Refining an antibody Fv against a bacterial DUF3310 protein

The target is a small bacterial protein containing a DUF3310 domain, and the sequence used here may be just one domain of it. The site is mostly helical, with lysines and acidic residues set among aromatic side chains.

Target sequence: MTPSKERIDPPHYTVGTIDCITYITDKNLNFLEGNIVKYVTRWRMKNGLEDLHKAKWYLTKLIQEEEKKAYDQSD

Starting Fv: VH: QVQLQQPGAELVKPGASVRLSCKASGYTFDDFIIYWVRQRPGQGLQSIGGILPADGFTNFNERFKTKATLTVDKSSSIAYLQLNSLTSEDSAVYYCTRGKNFSDDDYFYYWGQGTLVTVSA VL: DIQMTQTTSSLSASLGDRVTISCRASQDIDDELNWYQQKPDGTVKLLIYYADNLESGVSSRFSGSGSGTDYSLTIKNLEQEDIATYFCQQSLKNPRTFGGGTKLEIK

Structure prediction before any mutation:
């Protein structure tokens, strides 16, 4: 039994060097972008396809918001 | 003021089907998965599955995959649970639920009042 | 599926008591554990999310603890309105699963 099942991460068994929240904060991602990263990062270990559909929804929303901005700024 | 409204009771005969409704209000219906939970008399709660109205994606507890069908009517903001080939084992209270918000949606925060389904022998 | 076990199905206590309700998961659920209160009229309310976070508007008499496979809900200074059934639920993996419930009665 390894101590990695506790809440304390052993240094040499940690998956990756950056957790999801740190990445989101460091890159100054907005609410939509942050949720895309959240669901794409966790889906294999969490809710599977459900999480991918949630990520798709946030990506679709982000595209819609950016398309609206492009339209509103056109000549 | 998110609300999930369910009819109080349904009485059905064995072998029939029933379609339970969950009327959602106070939020953008397409944005949140509606989950369904069953509680048999004197028993615990059991997750049935969920549906994302935006694209119709469903997941099911494997135990319910053939018993239940999940659908939505996006224009009226109603989620439906259809139960097929009813037996007395299906007599239960059925709840619809929703997560708290966009980023805290892993637990059941908003609950309907439940529909008591009684399958009479 | 991850099985959730609440070995105590019913529990009697007096007003003002401190009670603790236990919940065990069939595998490590990494603090993805929530607690719900179901009143006798059937209404259900979230109390605790992610093992130890008190939901907004819930009395501070409720607290959650535990890690790994073993979790607890504590109610201090028991009041009449605490008569209910309490369920734990894991949200690590689908299907989300519940414990069998612990019915709390005031004697």
């Amino acid at each position: 039994m390894t101590p990695s099942k506790e809440r304390i991460d052993p240094p040499h068994y940690t998956v990756g060097t950056i957790d999801c929240i740190t990445y989101i904060t460091d890159k100054n991602l907005n609410f939509l972008e942050g949720n895309i990263v959240k669901y794409v990062t966790r889906w294999r270990m969490k809710n599977g396809l459900e999480d991918l559909h949630k990520a798709k929804w946030y990506l679709t929303k982000l595209i819609q918001e950016e398309e609206k901005k492009a339209y509103d700024q056109s000549d | 003021q998110v609300q999930l409204q369910q009819p109080g009771a349904e009485l059905v005969k064995p072998g029939a089907s029933v379609r339970l409704s969950c009327k959602a209000s106070g939020y953008t219906f397409d944005d949140f998965i509606i989950y369904w939970v069953r509680q048999r008399p004197g028993q615990g709660l059991q997750s049935i599955g969920g549906i994302l109205p935006a694209d119709g994606f469903t997941n099911f507890n494997e135990r319910f995959k053939t018993k239940a069908t999940l659908t939505v009517d996006k224009s009226s903001s109603i989620a439906y649970l259809q139960l097929n080939s009813l037996t007395s084992e299906d007599s239960a209270v059925y709840y619809c639920t929703r997560g708290k918000n966009f980023s805290d949606d892993d637990y059941f925060y908003y609950w309907g009042q439940g529909t008591l389904v009684t399958v009479s022998a | 599926d991850i099985q959730m076990t609440q070995t105590t199905s019913s529990l009697s206590a007096s007003l003002g008591d401190r009670v603790t309700i236990s919940c065990r998961a069939s595998q490590d659920i990494d603090d993805e554990l929530n607690w719900y209160q179901q009143k006798p009229d059937g209404t259900v309310k979230l109390l605790i999310y992610y093992a130890d976070n008190l939901e907004s508007g819930v009395s501070s008499r409720f607290s959650g603890s535990g890690s790994g496979t073993d979790y607890s809900l504590t109610i201090k200074n028991l009041e009449q309105e605490d008569i209910a059934t309490y369920f734990c639920q894991q949200s690590l993996k689908n299907p989300r699963t519940f414990g069998g419930g612990t019915k709390l009665e005031i004697k």

The structures and the effects on binding all come from computer prediction, with nothing measured. Antibody residues carry H: for the heavy chain or L: for the light chain, numbered sequentially along each; residues without a prefix are the target's.

At the start, CDR-H2 lies against Leu49, Glu50, His53 and Lys56. CDR-H3 reaches the aromatic residues Phe31, Tyr39, Trp57 and Tyr58, and pairs its aspartates with Arg42, Lys46 and Lys54. The light chain meets Lys46 and Glu50. Each step is made on the current lead, initially this Fv, and compared with it.

The first step combines H:D55A and H:D105Y, and is predicted to impair binding. In the lead, H:Asp55 of CDR-H2 hydrogen-bonds to His53 and forms a salt bridge with Lys56, while H:Asp105 of CDR-H3 does the same with Tyr39 and Lys54. The variant cannot be placed reliably on the target, so its contacts are unknown. Removing carboxylates that face lysines is a likely cause, though the cost cannot be divided between them.

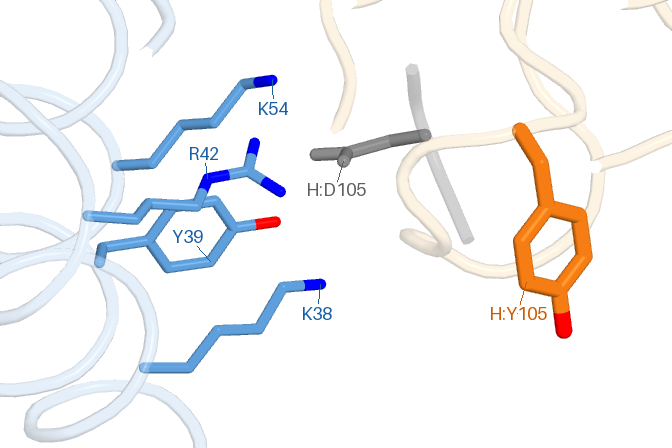
H:D105Y near Lys38, Tyr39, Arg42 and Lys54, with the variant overlaid on the earlier pose, the old side chain in gray, the new one in orange and target residues in blue. These views use one predicted model apiece and draw its polar contacts as dashes; the description keeps to bonds found in a majority of the models.

With L:L92P in CDR-L3, computed binding is essentially unchanged. Leucine and proline both only graze Met45, Lys46 and Asn47, so there seems to be little packing to lose. The neighboring L:Ser91 gives up its backbone hydrogen bond to Lys46 without evident cost. The starting Fv remains the lead.

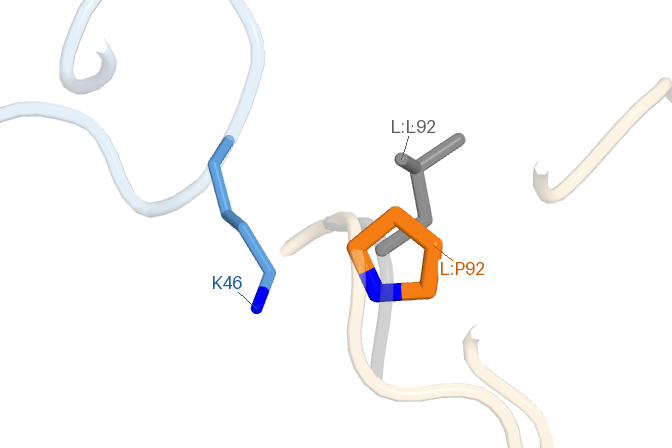
L:L92P beside Lys46, with the old binder superimposed on the new pose.

H:F102L, in CDR-H3, is predicted to bind better. The phenylalanine rests against Phe31, Trp57 and Tyr58, with backbone hydrogen bonds to Tyr39 and Tyr58. Leucine keeps the Trp57 packing and the bond to Tyr58, so lost contacts are more apparent than any gain. Perhaps a smaller, flexible hydrophobic side chain lets the loop settle more comfortably among the target's rings. The mutation is carried forward.

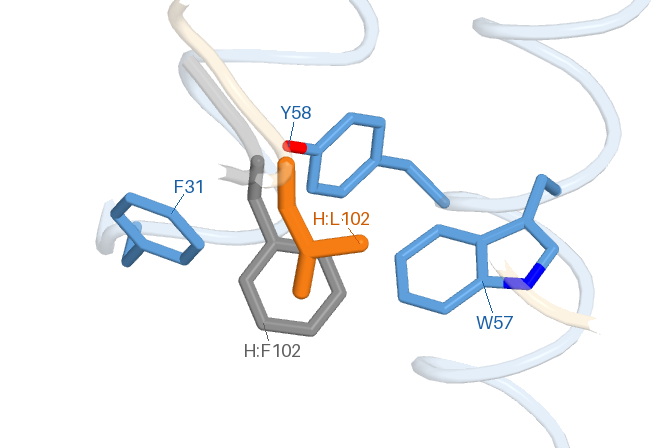
H:F102L among Phe31, Trp57 and Tyr58.

Next come H:S103D and L:K93R, which together are computed to be favorable. H:Asp103 does what the serine did, packing against Phe31 and bonding through its backbone to Lys38 and Tyr58. Its negative charge may suit the nearby Lys38, although no salt bridge appears. In CDR-L3, L:Arg93 packs against Lys46, where the lysine made only glancing contact. Either change could be responsible, and both join the lead.

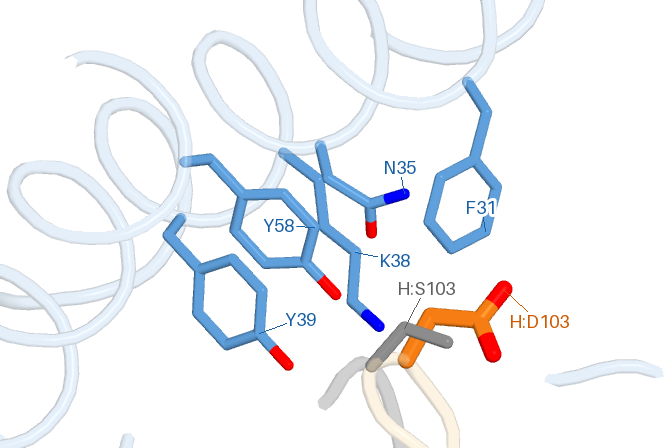
H:S103D with Phe31, Asn35, Lys38, Tyr39 and Tyr58.

Computed binding goes down sharply with H:D55V and H:D106G. These remove the carboxylate that holds His53 and Lys56, and the one in CDR-H3 that bridges to Arg42 and Lys46. No dependable pose emerges. Valine and glycine cannot replace those charge pairs, and glycine may also loosen the loop, but this step cannot separate their effects.

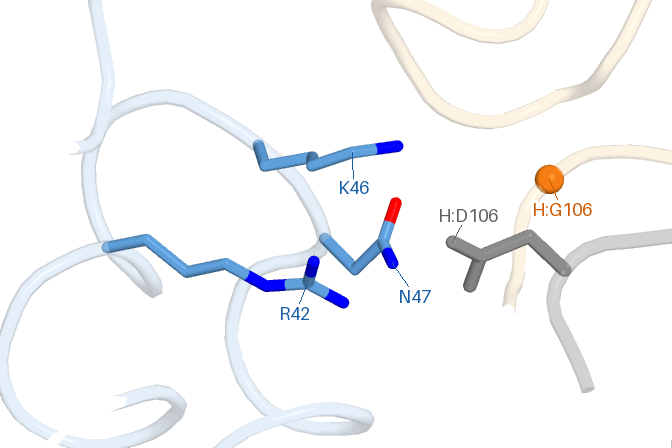
H:D106G near Arg42, Lys46 and Asn47.

H:L102H is predicted to bind worse. In the lead, the leucine packs on Trp57 and makes backbone hydrogen bonds to Lys54 and Tyr58. Histidine packs on both Trp57 and Tyr58, and its backbone bonds to Tyr39 and Tyr58, much as the original phenylalanine's did. The surroundings of Lys54 also change: it loses contact with H:Ile33, gains a salt bridge to H:Asp106 and lies close to the like charge of L:Arg96. Having done better than both rings, leucine may simply have the more suitable shape.

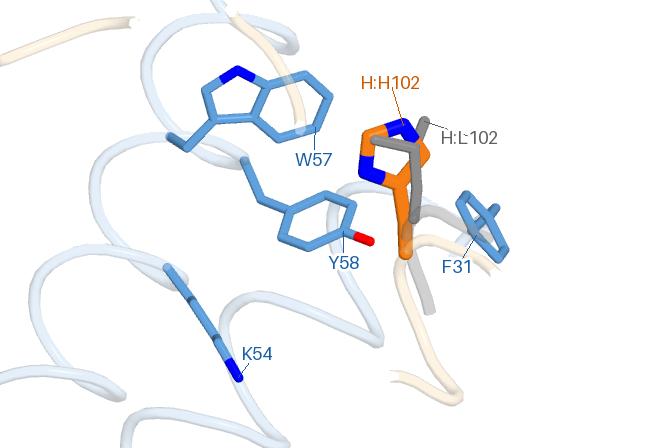
H:L102H with Phe31, Lys54, Trp57 and Tyr58.

H:D55I, on its own, is computed to be strongly unfavorable. Isoleucine can neither hydrogen-bond to His53 nor pair with Lys56, and the complex no longer has a trustworthy pose. Changing this aspartate alone is thus enough for a large predicted loss, which suggests that it contributed to the losses in the earlier pairs too.

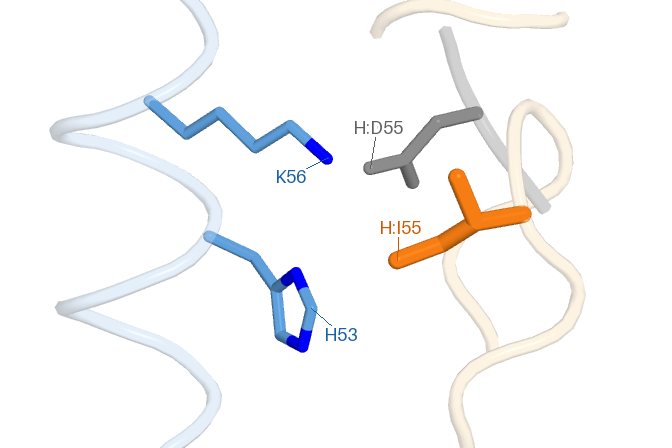
H:D55I next to His53 and Lys56.

Pairing H:D31N with L:R96Y is predicted to impair binding. In CDR-H1, the asparagine still lies against Trp57 but lacks the aspartate's hydrogen bond to it. In CDR-L3, the tyrosine packs against Asn47 and hydrogen-bonds to it, while the arginine's salt bridge to Glu50 disappears. Backbone bonds from H:Leu102 to Lys54 and from H:Asp103 to Tyr58 also go. The new neutral contacts apparently do not repay these losses, and the lead stays as it is.

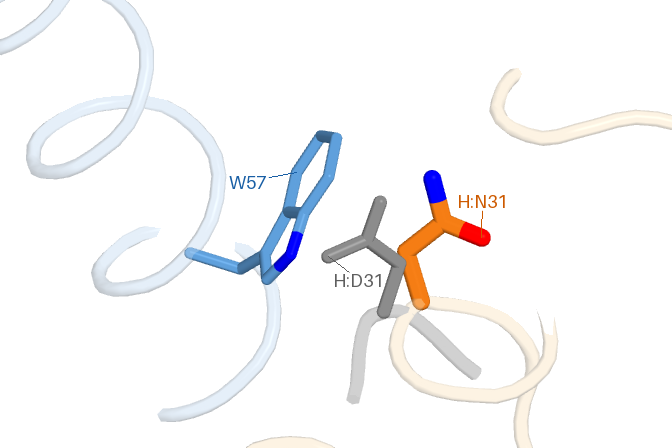
H:D31N against Trp57.

H:D31H with the reversion H:D103S also sends computed binding down. Like asparagine, H:His31 touches Trp57 without hydrogen-bonding to it. H:Ser103 keeps the backbone bond to Lys38 but loses Phe31 and Tyr58, and H:Leu102 lets go of Lys54. The result fits a preference for acidic residues on this lysine-rich surface, without showing which aspartate matters more.

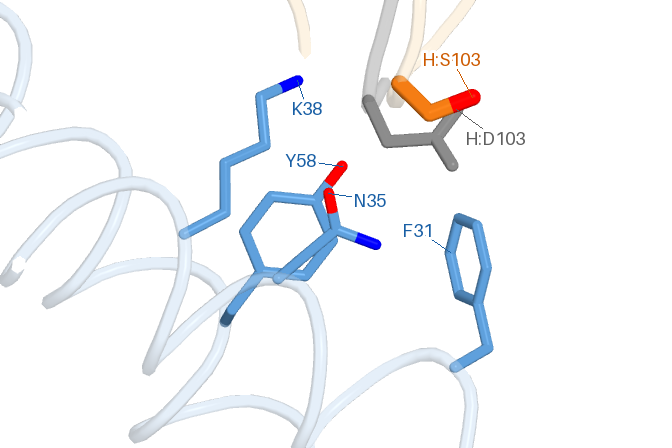
H:D103S near Phe31, Asn35, Lys38 and Tyr58, with the old binder superimposed on the new pose.

The combination of H:F57Y and H:L102F is computed to be unfavorable. H:Tyr57 preserves the CDR-H2 packing on Leu49, Glu50 and His53, and adds a hydrogen bond to the Glu50 backbone. The restored H:Phe102 packs against Lys54, Trp57 and Tyr58, but both it and H:Asp103 lack the lead's backbone bonds to Tyr58. H:Ile33 also comes away from Lys54, and H:Tyr35 from Glu50. Given the earlier comparison with leucine, the phenylalanine is the likelier cause; the tyrosine's own effect is unknown.

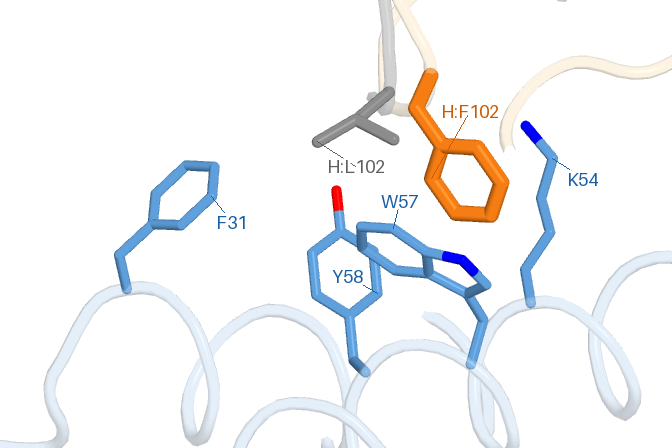
H:L102F with Phe31, Lys54, Trp57 and Tyr58.

Two light-chain mutations, L:D30N and L:L92F, are together predicted to improve binding. L:Asp30 in CDR-L1 has no lasting contact, whereas the asparagine packs against Pro10 and Pro11. L:Phe92 reaches Pro11 and His12, well beyond the leucine's light touch on Met45 and Lys46, and forms backbone hydrogen bonds to His12 and Lys46. L:Asn94 gains backbone bonds with Lys46 and Asn47. Prolines make good packing partners for an aromatic ring, and extending the interface toward the target's N-terminus plausibly explains the gain. Both mutations are kept.

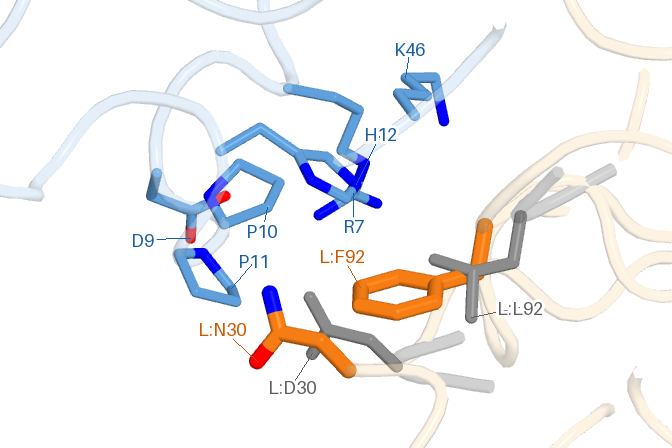
L:L92F and L:D30N with Arg7, Asp9, Pro10, Pro11, His12 and Lys46.

The variant carrying H:D106E and L:S91G is predicted to bind worse. The longer glutamate keeps the salt bridge to Arg42 and the hydrogen bond to Asn47, but merely packs against Lys46 instead of pairing with it. L:Gly91 retains the serine's backbone bond to Lys46. Elsewhere, H:Asp31 loses a salt bridge it had acquired with Lys61, H:Leu102 its bond to Lys54 and H:Asp105 its bond to Tyr39. These scattered losses suggest a small shift in seating, to which either mutation could contribute.

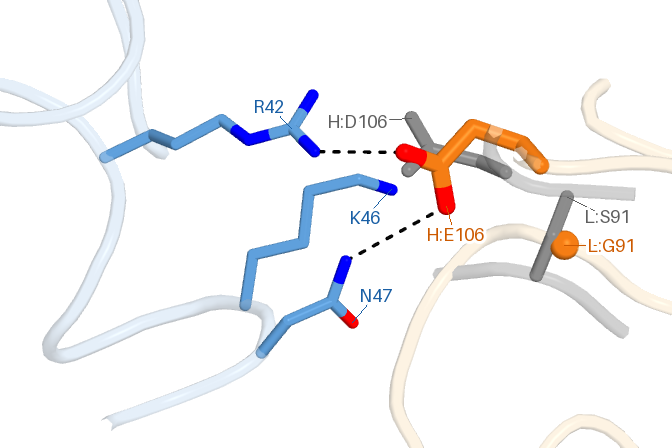
H:D106E and L:S91G beside Arg42, Lys46 and Asn47.

With H:D55Y, computed binding goes down. The tyrosine packs against Lys56 and Trp57 and hydrogen-bonds to Thr60, in place of the aspartate's bonds to His53 and Lys56. The links from H:Asp31 to Lys61 and from H:Asn59 to Glu50 are lost as well. These new contacts may be why tyrosine costs less than isoleucine, but they do not appear to substitute for the charge.

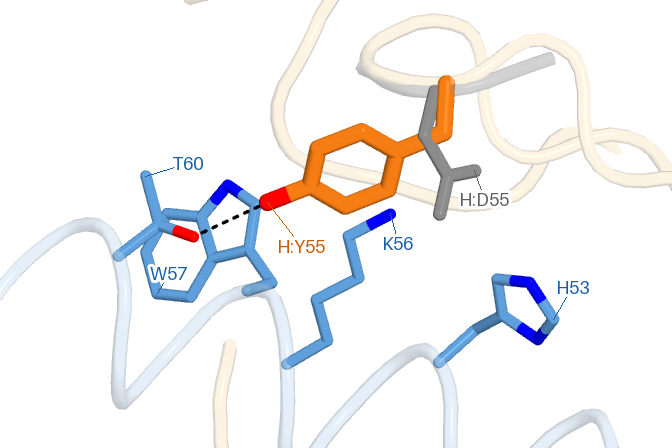
H:D55Y with His53, Lys56, Trp57 and Thr60.

Taken together, H:P53V, H:D106E and L:N94L are computed to be favorable. Neither proline nor valine at H:53 stays in contact with the target. H:Glu106 holds Arg42 and Asn47, loses the salt bridge to Lys46 and remains near the like-charged Asp51. L:Leu94 trades the asparagine's hydrogen bonds with Lys46, Asn47 and Glu50 for packing on Asn47 alone. H:Leu102 now packs on Lys54 and Tyr58, though without its backbone bond to Tyr58, and H:Asp30 gains a backbone bond to Trp57 as H:Asp31 loses its bonds to Trp57 and Lys61.

The contacts do not clearly explain this gain, although replacing proline could let CDR-H2 adjust. Since H:D106E also occurs in an unfavorable pair, it cannot be called beneficial in itself. All three mutations enter the lead.

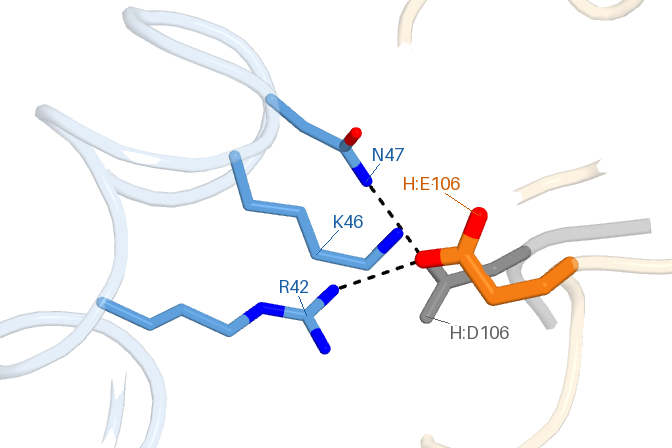
H:D106E with Arg42, Lys46 and Asn47.

L:D52N leaves predicted binding about where it was. This CDR-L2 position makes no sustained contact as either aspartate or asparagine, so its charge seems to matter little. The mutation is not kept.

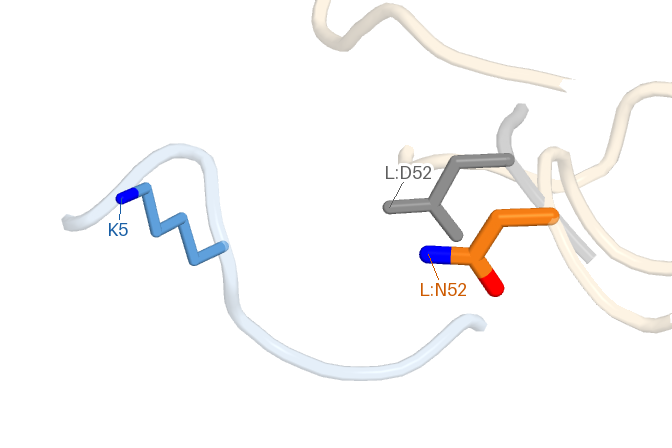
L:D52N and the target's Lys5.

The best design overall carries H:P53V, H:F102L, H:S103D, H:D106E, L:D30N, L:L92F, L:K93R and L:N94L. It is predicted to bind far better than the starting Fv, with moderate confidence in the modelled interface.

Final Fv: VH: QVQLQQPGAELVKPGASVRLSCKASGYTFDDFIIYWVRQRPGQGLQSIGGILVADGFTNFNERFKTKATLTVDKSSSIAYLQLNSLTSEDSAVYYCTRGKNLDDDEYFYYWGQGTLVTVSA VL: DIQMTQTTSSLSASLGDRVTISCRASQDINDELNWYQQKPDGTVKLLIYYADNLESGVSSRFSGSGSGTDYSLTIKNLEQEDIATYFCQQSFRLPRTFGGGTKLEIK

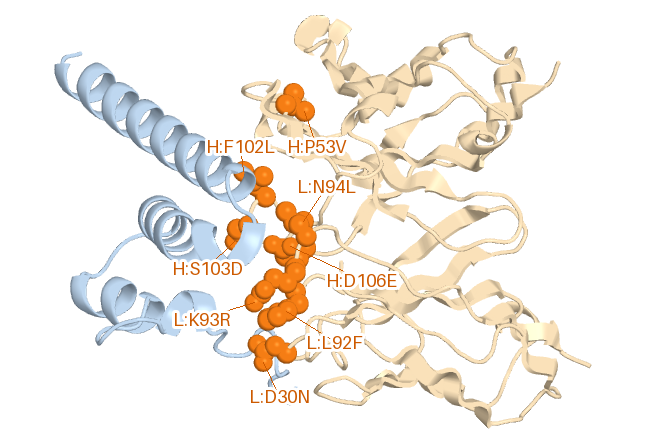
The whole final complex, with the target in pale blue, the binder in pale orange and side chains that differ from the start as orange spheres.

For this target, the predictions favor carboxylates facing its basic residues. The clearest case is H:Asp55 against His53 and Lys56. H:Asp105 pairs with Lys54, an acid at H:106 with Arg42 and L:Glu32 with Lys46, while L:Arg96 supplies the opposite charge for Glu50, though none of these is tested alone. Hydrophobic packing comes from H:Ile33, H:Leu52 and H:Phe57 along the helix from Leu49 to Lys54, and from H:102 against Trp57 and Tyr58, where leucine is preferred. The aspartates at H:31 and H:103 seem worth keeping, on the evidence of paired changes. So does L:Phe92 with L:Asn30, although their packing near Pro11 does not persist as a steady contact in the final model.

The predictions argue against hydrophobic replacements for H:Asp55, rings at H:102 and giving up interface salt bridges for neutral packing. Extra contacts alone are a poor guide here, and what seems to count more is matching charges and side chains of a size that lets the loops sit well.